Q: Which surface of the bacterial UPF0102 protein A2373_00685 does this minibinder cover?

The target: MKTEKRKTGDRGEDIASSFLIKNKYKIIARNFNTRGGEIDIIAQCKTGKIKTLCFVEVKTRQNDDGSAERATGAGKLSRLFSAARAYCLDNNIDMENTPIQFEQVSVYLNEKTGQPECAHFVIPVD

The starting binder: SAEREIRNQRALLRMFRRIAENLDEMSADALISEVVKAYEHVREHYEDFPEAIQYQVIKIYNFSLMLYFSDGPISEEDKERVRRYIRELAELV

Modelled complex:
């Protein structure tokens, strides 16, 4: 019965994508995979006239039975950086001179209430 | 508003000049920790900073992240690059 766990992760990522779009992000790619790591969502955001390439981890949490989907989470910044470097190389993006940012969206499904919630933040280096 | 812009740009330059002065004593961890403060300040107050200044701060931030994820101490060549990027920022302020 693999379908419920995979559907939970897929729903979390869909919710995160919708959240980012509502916050004026443009989704560029999803589920980028490389040997050194993976990126759930690659998006563009804009602050003033500056466009930033955003590498986003999605963390989905269960809400009601004591089980938790494993977090893809905070503290794995080095793997995310490695995957972002691979993405930039594959797409001929000069990573040094391109505005980039590493972000997380935490999705709380709250399936009992039907009201998903998202927390969104820049992944701290410290 | 013009006074705030000048004040914020001068504060930014002071932060980076302090980084350049202390760079020989800094690990990559220390460098990114200080650069993140400047980066967050520019993001929070982006209307006070011309685009050229914003792009230069991003360039310093991206390079500092690369150094953070590299093994070992910051090489002398990489320290000189950081100093060069800070001098370029000073020319924009």
């Amino acid at each position: 019965m693999k379908t419920e766990k995979r559907k939970t992760g897929d729903r979390g990522e869909d919710i995160a994508s919708s959240f980012l779009i509502k916050n004026k992000y443009k989704i560029i790619a999803r589920n980028f995979n490389t040997r050194g790591g993976e990126i759930d969502i690659i998006a563009q955001c804009k602050t003033g006239k500056i466009k930033t390439l955003c590498f986003v981890e999605v963390k989905t949490r269960q809400n009601d039975d004591g089980s938790a989907e494993r977090a893809t989470g905070a503290g794995k910044l080095s793997r995310l950086f490695s995957a972002a470097r691979a993405y930039c190389l594959d797409n001929n993006i000069d990573m040094e001179n391109t505005p980039i940012q590493f972000e997380q969206v935490s999705v709380y499904l709250n399936e009992k209430t039907g009201q998903p919630e998202c927390a969104h933040f820049v992944i701290p280096v410290d | 508003s013009a006074e705030r812009e000048i004040r914020n740009q001068r504060a930014l330059l002071r932060m980076f000049r302090r980084i350049a002065e202390n760079l020989d004593e800094m690990s990559a961890d220390a460098l990114i920790s200080e650069v993140v403060k400047a980066y967050e300040h520019v993001r929070e107050h982006y209307e006070d900073f011309p685009e050229a200044i914003q792009y230069q701060v991003i360039k310093i931030y991206n390079f500092s992240l690369m150094l953070y994820f590299s093994d070992g101490p910051i090489s002398e060549e990489d320290k000189e690059r950081v100093r060069r990027y800070i001098r370029e920022l000073a020319e924009l302020v």

A: It covers a patch of strands and loops, one side of a helix, and the C-terminal tail, mainly using its own second and third helices. The complexes are computer models, so both the structures and the binding outcomes are predicted, not measured.

Q: What do I58F, N62R and Y68F do together in the binder's third helix?

A: They are predicted to weaken binding greatly. Originally, Ile58 rests on target Ile50 and Pro99, Tyr68 meets target Val125, and Asn62 hydrogen-bonds to the target backbone at Met95, Glu96 and Thr98. The mutant has no reliable placement. Larger side chains at 58 and 62 may crowd the interface, but no single mutation can be blamed.

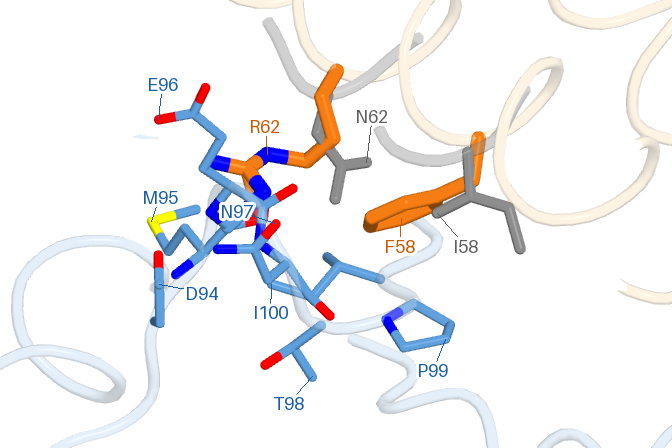
N62R and I58F near target Asp94 through Ile100, with old side chains gray, new ones orange and target residues blue. In every panel, a dashed line is a polar contact in that particular model; a bond that most other predictions lack is treated as absent in the text.

Q: What about F69Y alone?

A: Predicted binding weakens. Phe69 lies against Leu77, Ser78 and Phe81 on the target helix. Tyrosine's hydroxyl may be awkward to bury there, though the mutant complex is too uncertain to tell.

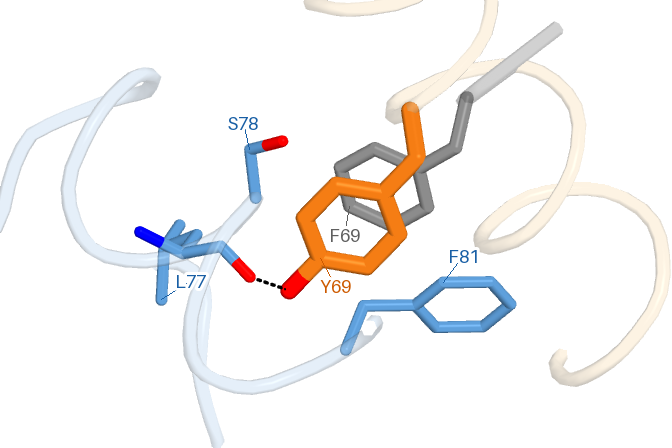
F69Y beside target Leu77, Ser78 and Phe81.

Q: And reversing a third-helix charge with K59E?

A: That is predicted to weaken binding sharply. Lys59 only grazes target Glu96 and Asn97, yet the mutant finds no dependable fit. Repulsion from Glu96 is a plausible cause.

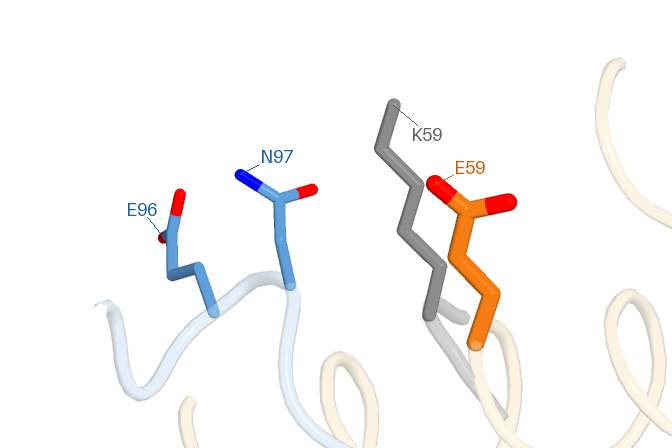
K59E beside target Glu96 and Asn97.

Q: How does the uncharged K59T fare?

A: It also weakens predicted binding, less severely, and again the placement is uncertain. This suggests that lysine's charge helps near target Glu96, so removing it costs something and reversing it costs more.

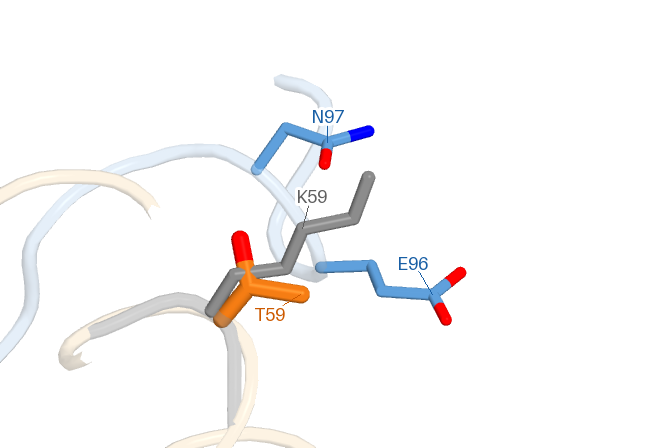
K59T with target Glu96 and Asn97.

Q: What does V36K do in the second helix?

A: It is predicted to strengthen binding and enters the working design. Val36 has no lasting target contact, whereas the longer, positive lysine forms a salt bridge with target Asp126. That apparently outweighs losing the hydrogen bond from binder Tyr39 to target Gln101 and the packing of binder Leu65 against target Phe102.

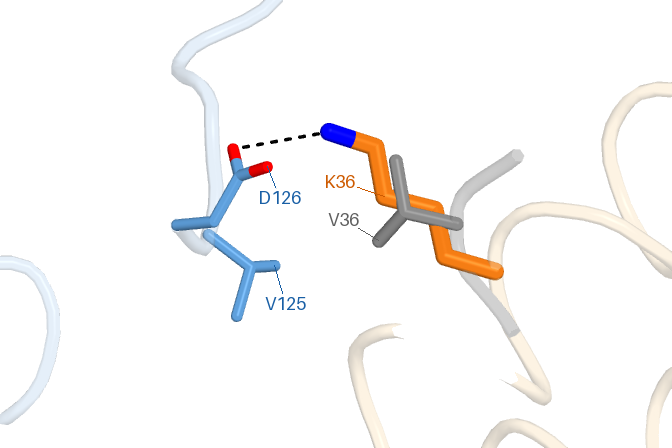
V36K near target Val125 and Asp126.

Q: Suppose Q54F, N62H and Y68N are added to that?

A: Binding is predicted to weaken substantially, and no trustworthy complex emerges. The mutations replace side chains that meet target Ile50, the loop backbone around Glu96, and Val125, respectively. Their effects cannot be separated.

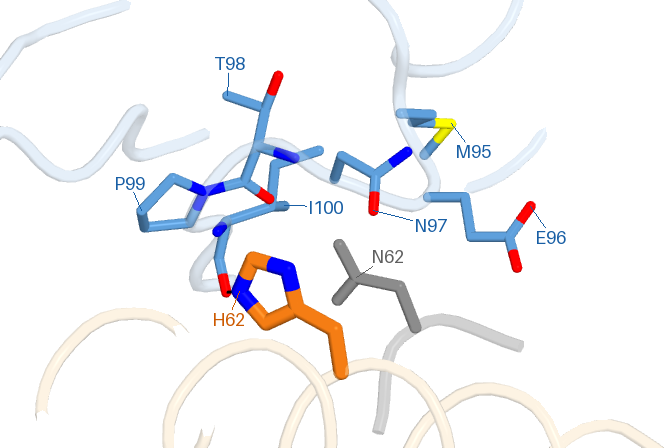
N62H beside target Met95 through Ile100.

Q: And Y68V by itself?

A: Weaker binding is predicted. Tyr68 reaches target Val125, while valine, probably too short, holds no contact. Binder Leu65 regains target Phe102, but binder Asn62 stops packing against target Glu96.

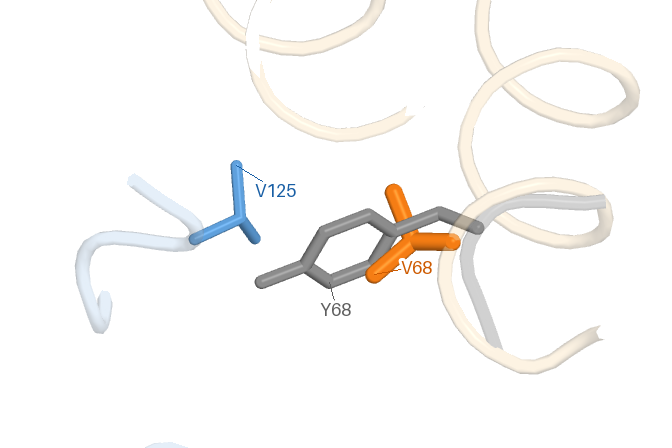
Y68V near target Val125.

Q: What about combining Y55H, I58V and K59R in the third helix?

A: This design is predicted to weaken binding. His55 loses the tyrosine's contacts with target Ile50 and Pro99, while Val58 keeps Pro99. Arg59 gains a salt bridge to target Glu96 and a hydrogen bond to Asn97. The lost packing may outweigh those polar gains, although no mutation is isolated here.

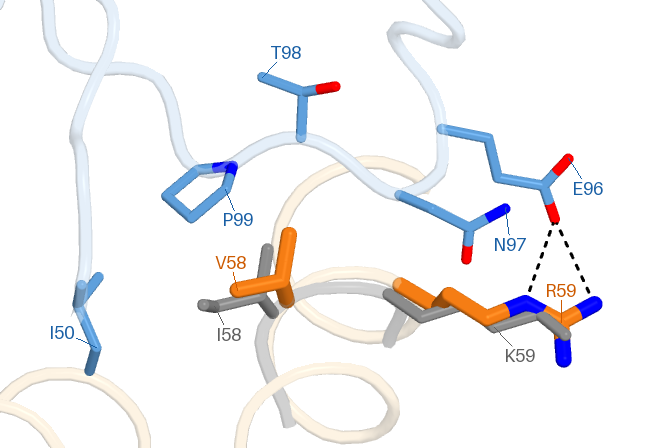
I58V and K59R with target Ile50 and Glu96 through Pro99.

Q: What does A30E do?

A: Predicted binding stays about the same, so Ala30 remains. Neither side chain engages the target from this second-helix position.

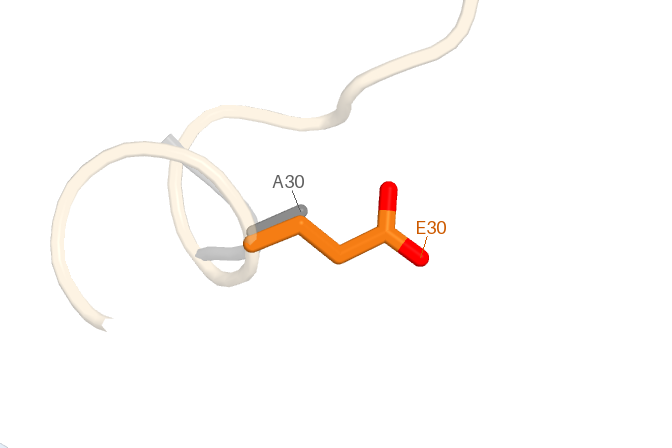
A30E, with no target residue near enough to draw.

Q: How about F69M?

A: The prediction is much weaker binding. Methionine still touches target Leu77, Ser78 and Phe81, and contacts elsewhere are both gained and lost, including a lost hydrogen bond from binder Tyr85 to target Glu96. These contacts do not clearly explain the drop. Perhaps a rigid, nonpolar ring fits better than a flexible chain.

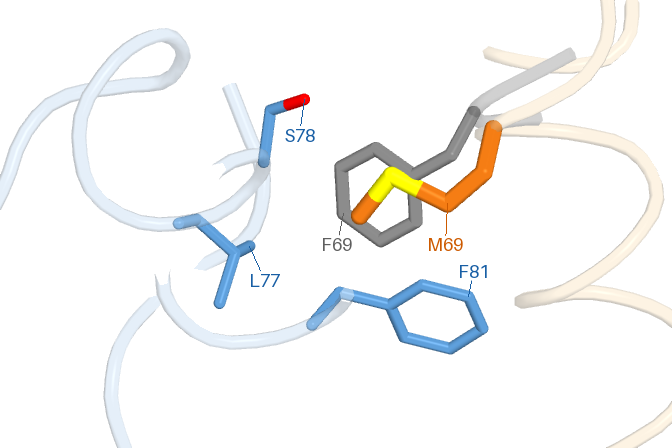
F69M against target Leu77, Ser78 and Phe81.

Q: And the neighboring mutation Y68H?

A: It leaves predicted binding essentially unchanged, and the working design keeps Tyr68. Like tyrosine, histidine rests against target Val125, and it adds a hydrogen bond to that residue's backbone. Either ring seems able to reach the target's tail where valine cannot.

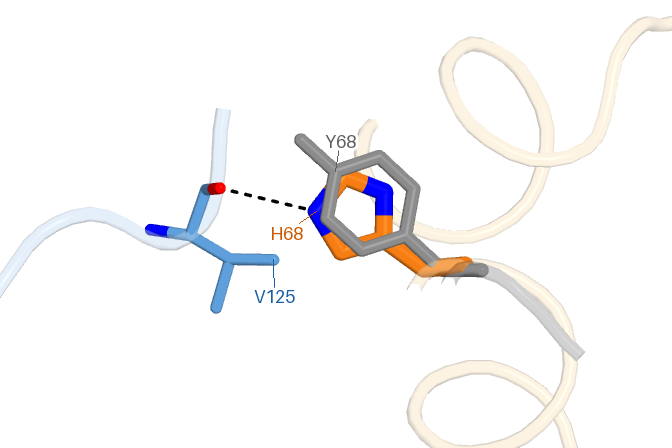
Y68H next to target Val125.

Q: What happens with E51L, early in the third helix?

A: It is predicted to strengthen binding, and joins V36K in the working design. Glu51 lies against target Lys49; leucine keeps that contact and adds target Ile50. A nonpolar side chain likely suits both the isoleucine and the lysine's hydrocarbon stem.

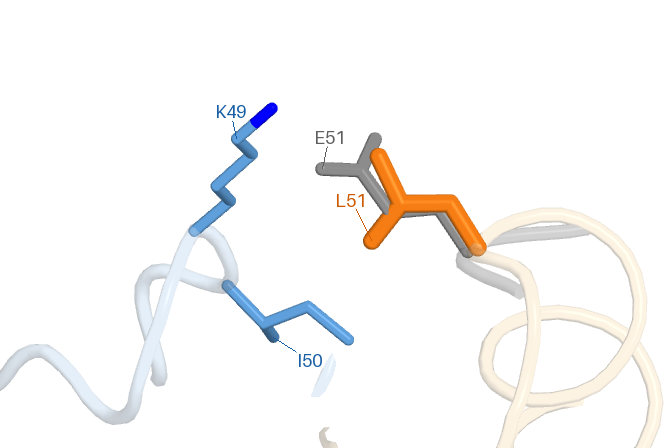
E51L beside target Lys49 and Ile50.

Q: And N62K on its own?

A: It is predicted to weaken binding severely, leaving no credible bound arrangement. Asparagine's compact amide can both donate and accept hydrogen bonds along the target backbone. Lysine is longer and only donates, so it probably cannot reproduce that fit.

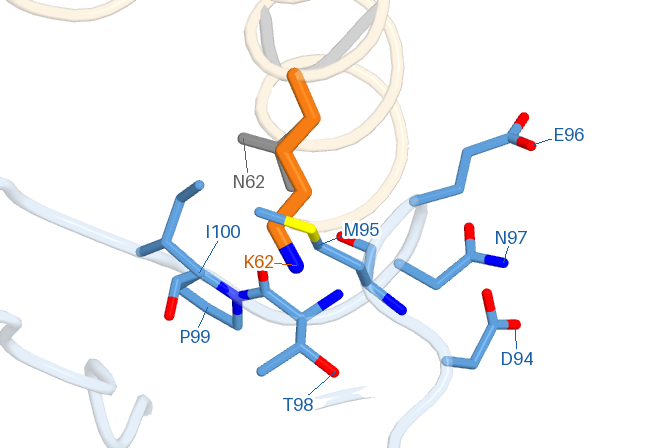
N62K laid onto the earlier design's pose, with target Asp94 through Ile100.

Q: What comes of L51M, Q54V and N62I together?

A: Predicted binding is far weaker, and the binder's position becomes uncertain. In the working design, Leu51 and Gln54 both touch target Ile50, while Asn62 bonds to the target loop. Isoleucine's side chain cannot form those hydrogen bonds, a likely cost, though the other two mutations may contribute.

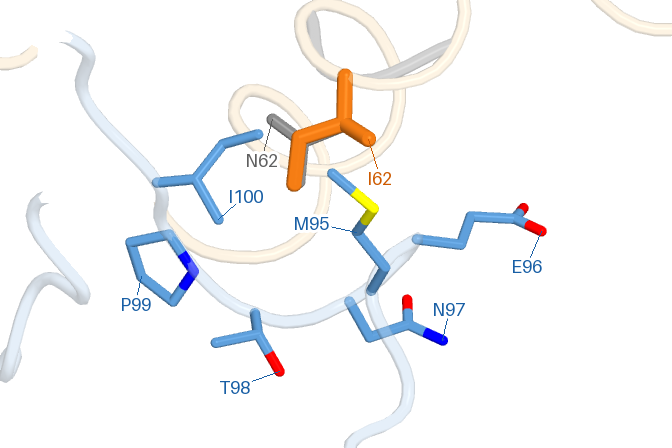
N62I superimposed on the earlier design's pose, beside target Met95 through Ile100.

Q: How about M15R, D29S and I58V, one in each of the first three helices?

A: Together they are predicted to strengthen binding, and all three enter the working design. Positions 15 and 29 hold no lasting target contact before or after. The smaller Val58 keeps target Pro99 but gives up Ile50. Meanwhile, target Ile100 gains a backbone hydrogen bond from binder Tyr39 and packing from binder Asn62. The binder may be settling a little differently, but the gain cannot be assigned to one mutation.

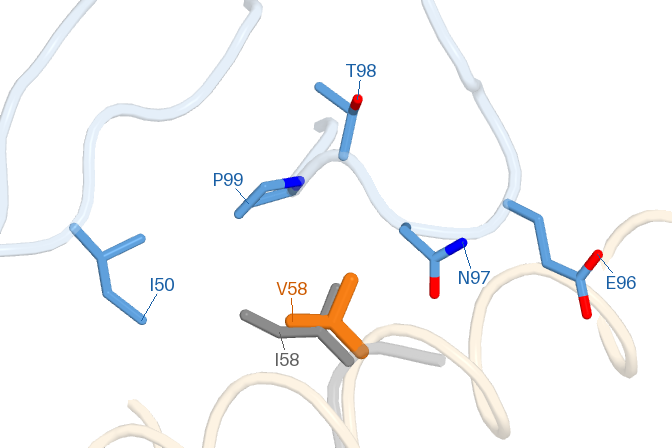
I58V with target Ile50 and Glu96 through Pro99.

Q: What is the effect of A52P?

A: There is no appreciable change in predicted binding, so Ala52 stays. Neither residue engages the target. Proline often disrupts helices, but is probably tolerated this near the start of the third.

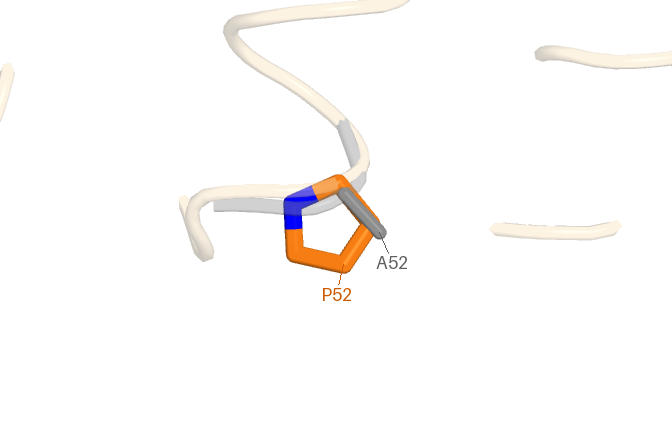
A52P, with no target residue close enough to appear.

Q: And Y55F, L65A and Y68E along that helix?

A: They are predicted to weaken binding drastically, with no convincing complex. Beforehand, Tyr55 covers target Ile50 and Pro99, Leu65 meets target Phe81 and Val125, and Tyr68 lies against target Val125 and Asp126. Alanine could leave a gap and glutamate could repel Asp126, but the individual effects are unresolved.

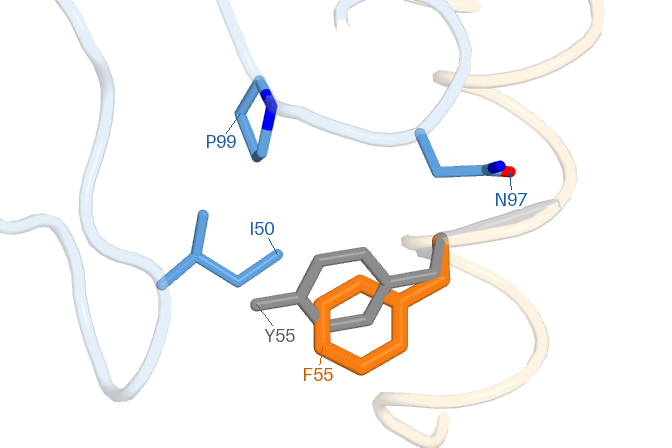
Y55F placed on the earlier design's pose, near target Ile50, Asn97 and Pro99.

Q: What do Y46T, Q54L and N62Y do?

A: This design is predicted to weaken binding greatly and cannot be placed reliably. Tyr46, in a binder loop, normally leans on target Thr47 and Gly48, and Gln54 on target Ile50. Tyrosine may be too bulky for Asn62's site along the target backbone, although the other replacements could also matter.

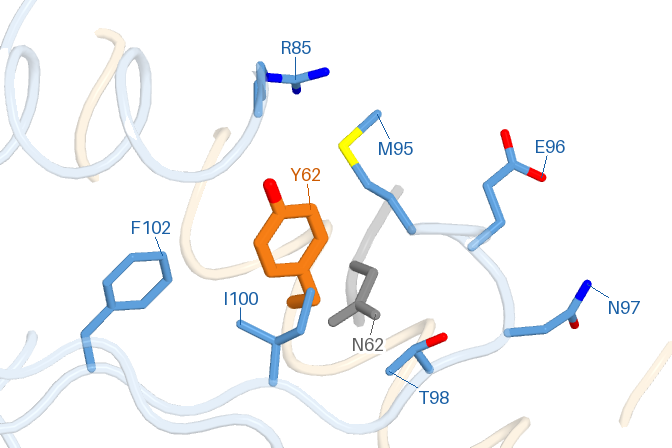
N62Y among target Arg85, Met95 through Thr98, Ile100 and Phe102.

Q: And going back to isoleucine with V58I?

A: Predicted binding holds roughly level, so Val58 is kept. Isoleucine retains target Pro99 and recovers Ile50 without evident benefit. This suggests the earlier gain owes more to M15R or D29S than to I58V, for reasons the contacts do not reveal.

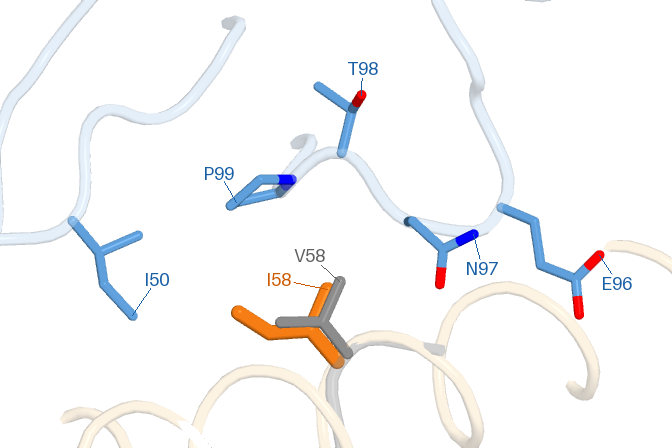
V58I beside target Ile50 and Glu96 through Pro99.

Q: Which design comes out best overall?

A: The one carrying M15R, D29S, V36K, E51L and I58V. It is predicted to bind far more strongly than the starting binder, and its interface is modeled with confidence.

Its sequence: SAEREIRNQRALLRRFRRIAENLDEMSASALISEVKKAYEHVREHYEDFPLAIQYQVVKIYNFSLMLYFSDGPISEEDKERVRRYIRELAELV

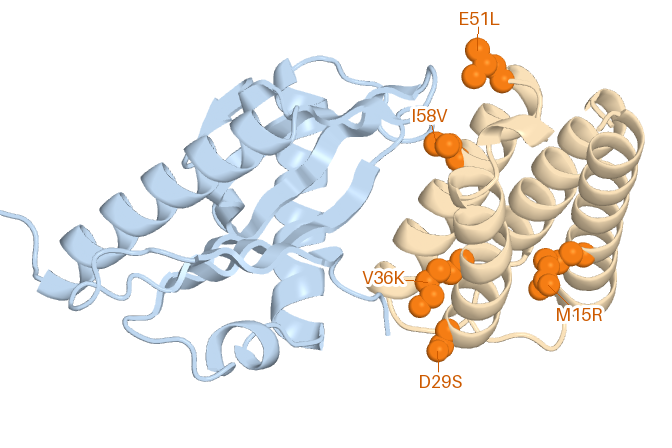
The final complex, with the target pale blue, the binder pale orange and side chains that differ from the start as orange spheres.

Q: So what does this target want from a binder?

A: The predictions favor two anchors on the binder's third helix: Asn62, whose small amide bonds to the backbone of the target loop, and Phe69, whose plain aromatic ring lies on the target helix. Around target Ile50 and Pro99 they favor nonpolar surface, supplied by binder Leu51, Tyr55 and either valine or isoleucine at 58. At binder position 68, a tyrosine or histidine ring reaches target Val125.

Positive charge is favored near the target's acidic residues, with binder Lys59 and Arg81 beside target Glu96. Lysine is also preferred to valine at binder position 36, though its salt bridge to target Asp126 is not a steady feature of the final model. The changes to avoid are replacing Asn62, putting tyrosine or methionine at 69, shortening 68 to valine, and removing or, above all, reversing the charge at 59.